Side-chain choices in a minibinder for a Crp/Fnr regulator

A phenylalanine on a target helix offers a broad aromatic face to a binder, with leucines along the following turns and polar groups nearby. The target is a Crp/Fnr family transcriptional regulator from Bacteroidota, and the binder is a 65-residue protein that meets it with two helices.

Target sequence: MLDIFQSIYQHPLFKENDLHVIAQAHKKVELPKGSYIFKEGETANEYYLLEKGIVRAFVLDYNNNEITTELFTDNEIVIVPASLFQRQPSQETVQTITDCVLWKIDFQDFQNLFTSHPGFSEWGRLWFTFQLFSLKQKSLDMVTQTASNRYLKLLKDKPQLVQNTPLKHIASYLGITDTSLSRIRKEVLKI

Starting binder: MTYREKLMKALVLSGEIFLQAKKTLLRIKKAVMDGNDAEAKYLARERQYEKIDIFFEKFDEIMRE

All structures here are predicted, and each effect on binding is computed from them rather than measured. Mutations are always in the binder. Each variant is built on and compared with the reference, the best design so far, and its mutations are kept only if it becomes the new reference.

The first variant changes A to S at position 44 and M to R at position 63. Predicted binding is essentially unchanged. Serine keeps alanine's contact with target V143. The arginine leaves target S121 to lie against target R125, where like charges may offset any benefit of packing.

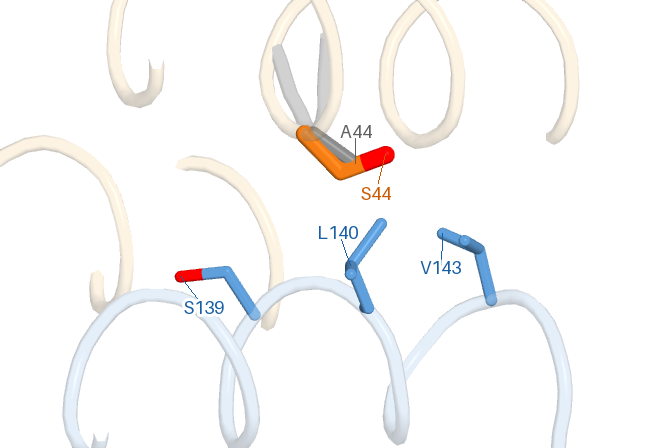
A to S at position 44 near target S139, L140 and V143, with the old side chain gray, the new one orange and target residues blue. Dashes in these pictures mark polar contacts in a single prediction; the description keeps to bonds found in a majority of the models.

Changing L to M at position 11 and F to H at position 18 improves predicted binding. The flexible methionine retains target F85, F110 and F114 and also reaches F107. Histidine keeps target P81 and L135 but gives up Q131 and L132. Better filling of the aromatic cluster or greater polarity at position 18 could be responsible. This variant becomes the reference.

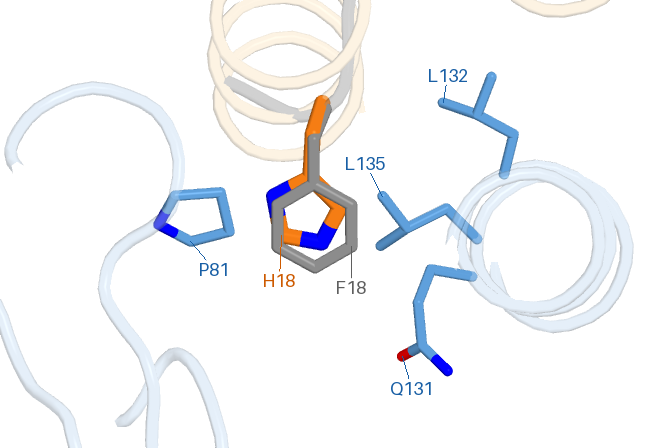
F to H at position 18, with target P81, Q131, L132 and L135.

With R to T at position 4 and M to F at position 11, predicted binding stays level. Threonine touches target T115, as arginine does. Phenylalanine trades target F107 and F110 for G124, R125 and F128, apparently an even exchange.

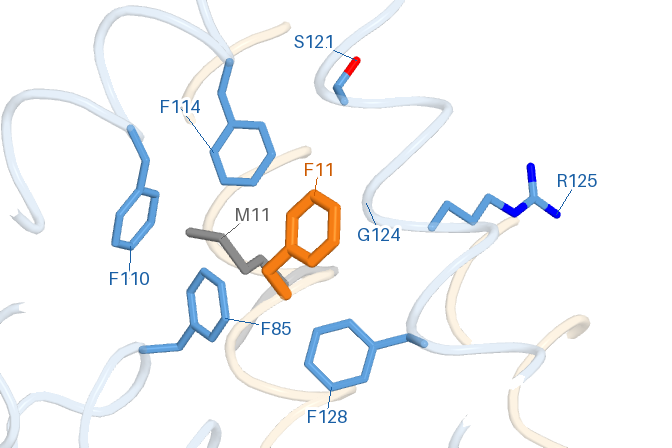
M to F at position 11, with target F85, F110, F114 and F128.

V to I at position 12 and Q to T at position 48 leave predicted binding about the same. Isoleucine settles against target F85, which valine only grazes, and makes a backbone hydrogen bond with target Q86. Threonine replaces a hydrogen bond to target S139 with packing against K136 and S139, so gains and losses may cancel.

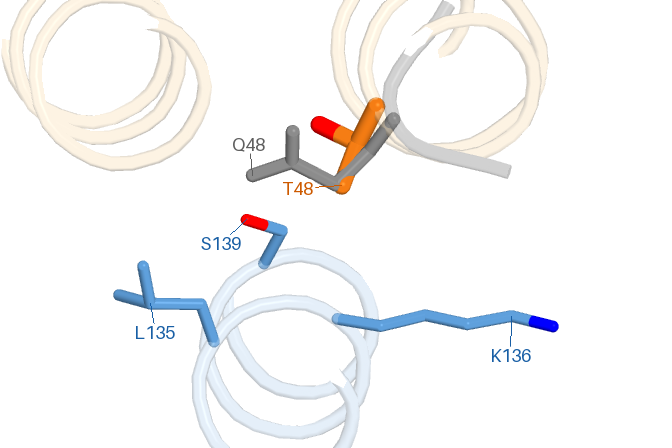
Q to T at position 48, with target L135, K136 and S139.

Next come K to N at position 22 and R to N at position 45, and predicted binding is reduced. Binder K22 forms a salt bridge with target E92 and lies against E70 and L135, whereas the short, neutral asparagine manages only a hydrogen bond to E92. Binder R45 has little contact to lose, making position 22 the likelier cause.

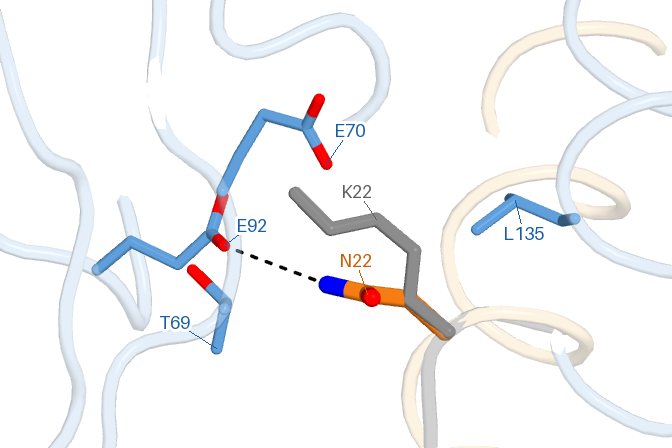
K to N at position 22, with target E70, E92 and L135.

Pairing S to M at position 14 with L to Q at position 25 reduces predicted binding. Position 14 stays against target F128. Glutamine abandons leucine's contacts with target K138 and S139 for L135 and M142, and binder I17, H18 and V32 lose packing. A polar amide may suit this stretch poorly.

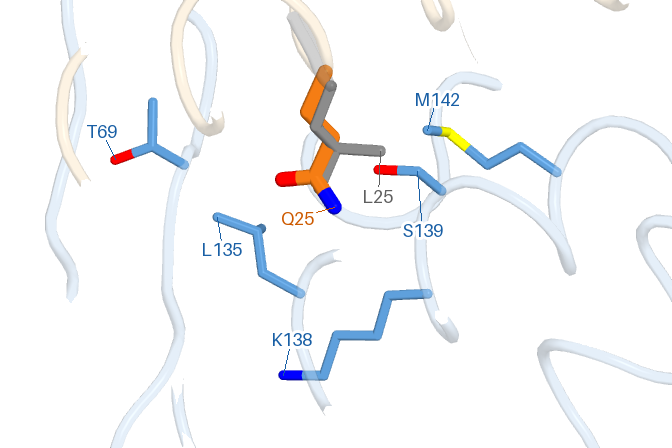
L to Q at position 25, with target L135, K138, S139 and M142.

For L to A at position 25 with Q to K at position 48, predicted binding is greatly reduced. Alanine touches target L135 but no longer reaches K138 or S139, and lysine forfeits glutamine's hydrogen bond to target S139. Both binder helices thus lose contact at the same spot, which may explain the size of the effect.

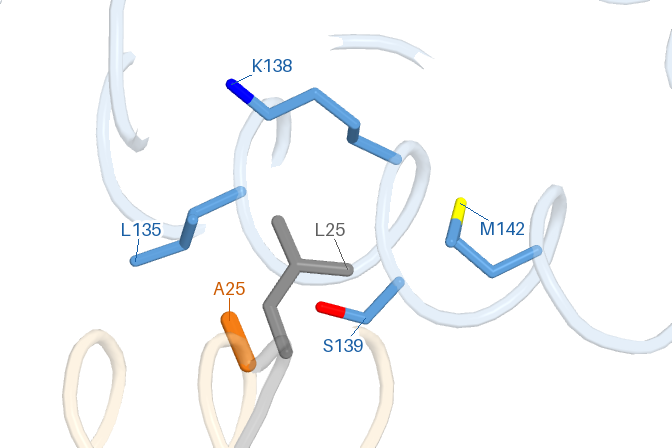
L to A at position 25, with target L135, K138 and S139.

G to D at position 15 together with L to S at position 25 sharply reduces predicted binding. The binder cannot be placed reliably, so its new contacts are unknown. Plausibly, aspartate forces a charge into the small nonpolar space by target P81, A82 and F85, while serine removes leucine's packing.

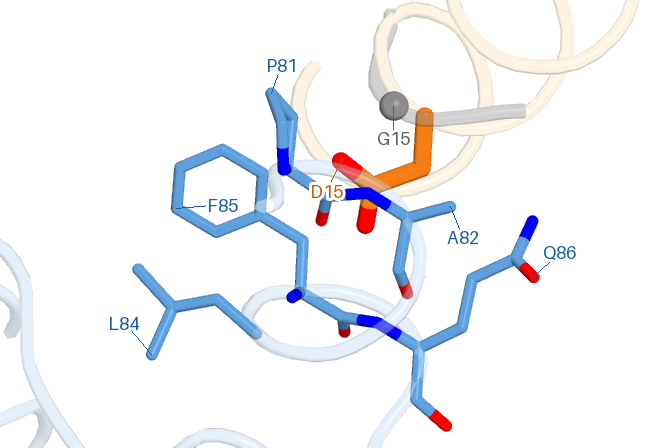
G to D at position 15, overlaid on the reference pose, with target P81, A82 and F85.

A variant with L to F at position 7 and I to F at position 52 shows little change in predicted binding. Binder F7 keeps target F114 and adds F110, T115 and S121, but binder M11 loses F114. Binder F52 holds target L132 and loses K136. The rings seem to rearrange packing without net benefit.

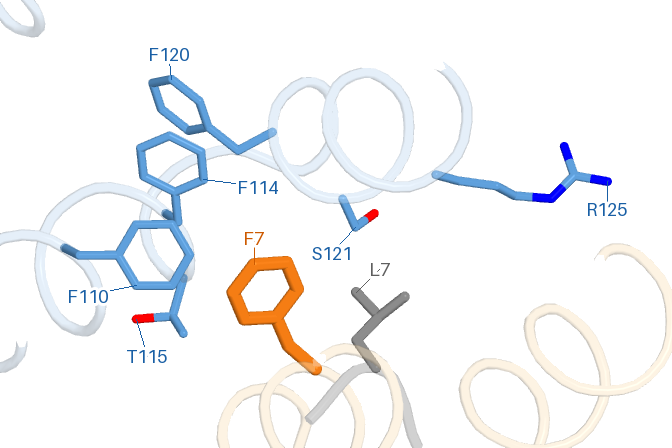
L to F at position 7, with target F110, F114, T115 and S121.

After R to D at position 4 and I to V at position 17, predicted binding holds steady. The positions still touch target T115 and L132, respectively. Charge at position 4 therefore appears to matter little in this reference.

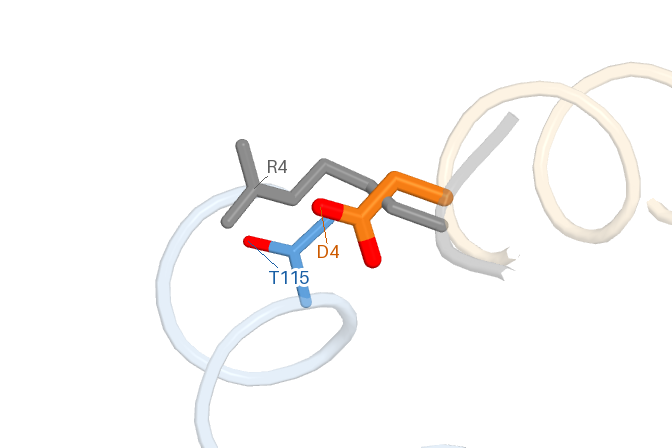
R to D at position 4, with target T115.

K to R at position 22 and A to T at position 40 bring a large reduction in predicted binding. Arginine preserves the salt bridge to target E92 but leaves E70 and L135 to hydrogen-bond with T69. Threonine, like alanine, only brushes target V143, though nearby binder K41 and A44 lose packing. These contacts do not clearly account for so large a loss.

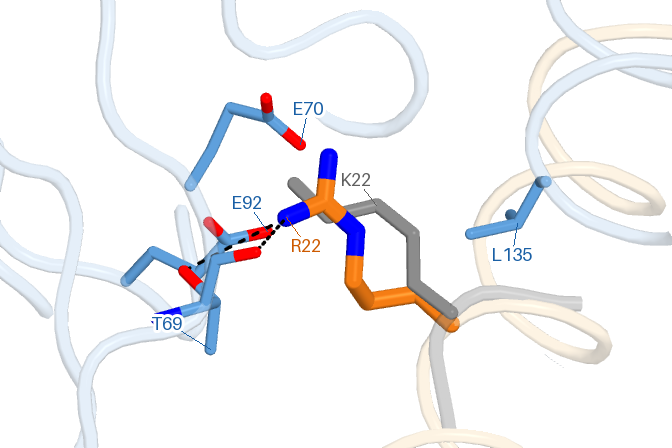
K to R at position 22, with target T69, E70, E92 and L135.

Combining L to I at position 7 with A to E at position 40 strongly reduces predicted binding. Isoleucine shifts from target F114 to S121 and R125. Glutamate finds no stable partner, and binder A44 loses target S139 and V143. Both replacements of A40 accompany large losses, suggesting that a small residue helps the second helix sit close, although neither is tested alone.

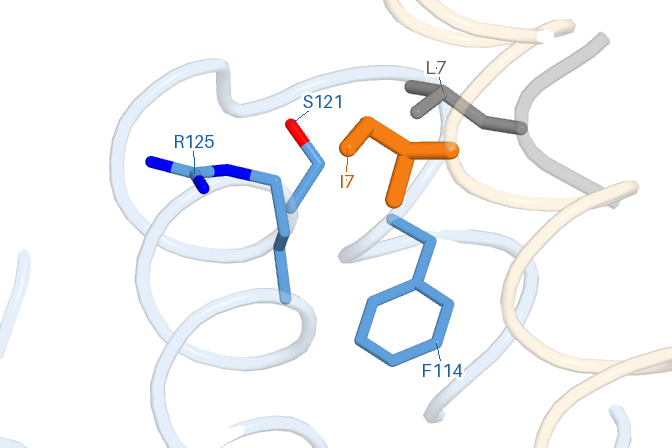
L to I at position 7, with target F114, S121 and R125.

With L to M at position 7 and L to K at position 19, predicted binding is about unchanged. Methionine retains target F114, as phenylalanine does here, and adds S121. Lysine takes over leucine's contact with target A82, presumably through its hydrocarbon stem.

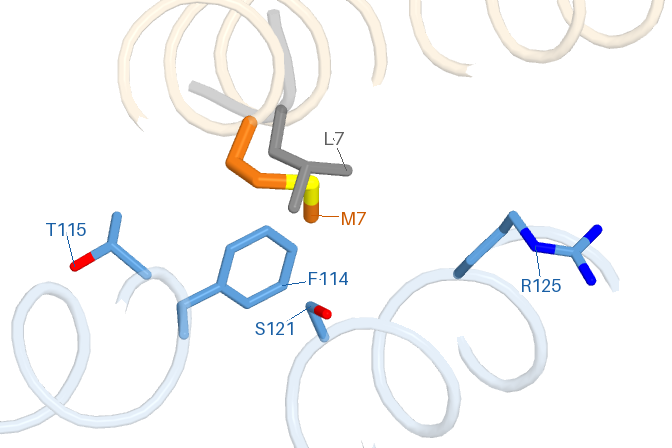
L to M at position 7, with target F114 and S121.

Now take G to A at position 15 and H to Q at position 18: predicted binding is improved. Alanine rests against target P81 and F85, which glycine hardly reaches. Glutamine keeps target P81 and L135 and regains Q131 and L132. Either may help, the methyl by filling a gap and the amide side chain by combining reach with polarity. Both enter the reference.

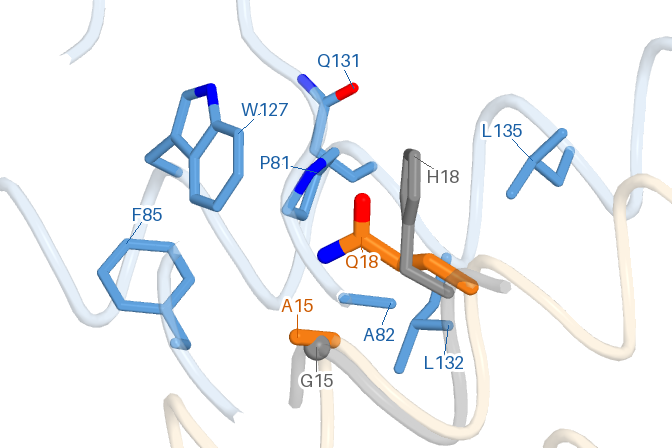
H to Q at position 18 and G to A at position 15, with target P81, F85, Q131, L132 and L135.

R to M at position 4 and F to A at position 55 greatly reduce predicted binding. In this reference, binder R4 hydrogen-bonds to the backbone of target T115 and touches P118 and S121, while methionine makes only glancing contact. Alanine removes the ring lying against target F128 and L132. Since position 4 tolerates threonine and aspartate in the earlier reference, the missing ring is the stronger suspect, though both may contribute.

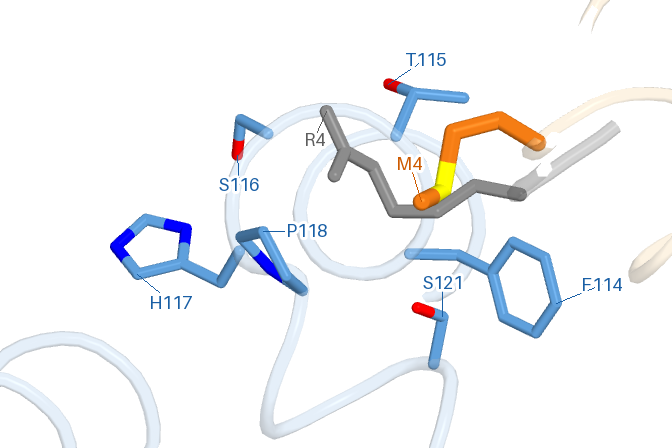
R to M at position 4, with target T115, P118 and S121.

Introducing A to M at position 21 and Y to D at position 49 improves predicted binding. Where alanine touches only target L135, methionine spans L132, L135 and K136. Aspartate replaces tyrosine's packing against target K136 with a salt bridge, and that lysine also gains backbone hydrogen bonds with binder A44 and R45. Added packing and charge pairing may share the credit, and both mutations are kept.

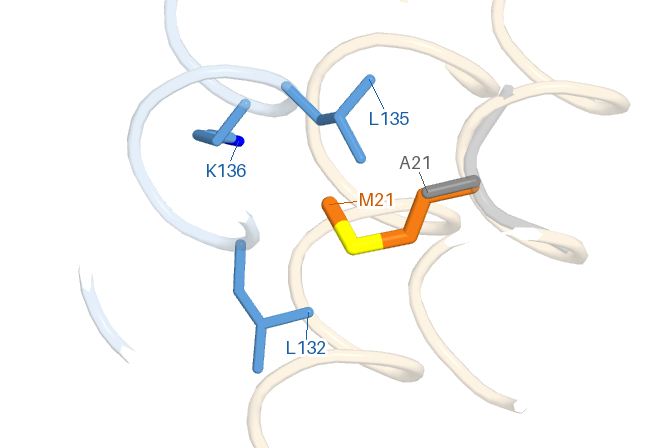
A to M at position 21, with target L132, L135 and K136.

This variant is the best of the series, with predicted binding greatly improved over the start. It carries M11, A15, Q18, M21 and D49.

Final binder: MTYREKLMKAMVLSAEIQLQMKKTLLRIKKAVMDGNDAEAKYLARERQDEKIDIFFEKFDEIMRE

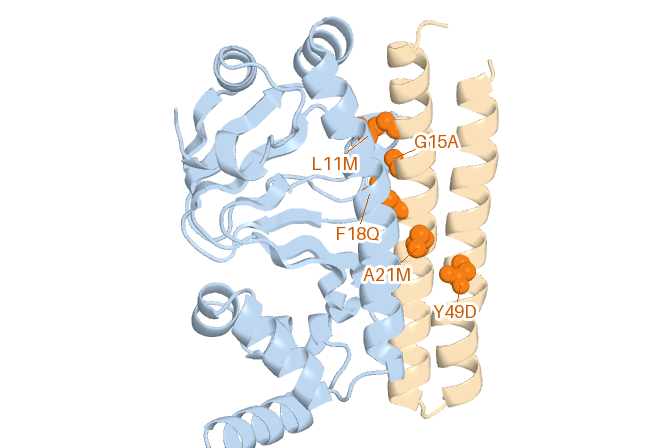
The final complex, with the target pale blue, the binder pale orange and side chains that differ from the start as orange spheres.

The predictions favor a largely nonpolar first helix, with leucine, methionine or phenylalanine at position 7 against target F114, methionine or phenylalanine at 11 among the target's aromatic rings, and a small alanine at 15. Glutamine at 18, methionine at 21 and leucine at 25 then follow the target helix from Q131 to S139. On the second helix, phenylalanine at 55 covers target F128 and L132. The favored charges have specific partners: lysine at 22 for target E92 and aspartate at 49 for target K136.

The predictions argue against small or polar residues at 25, aspartate at 15, isoleucine at 7, replacing binder K22, enlarging A40 and truncating F55. Because the mutations come in pairs, each single-position preference remains an inference.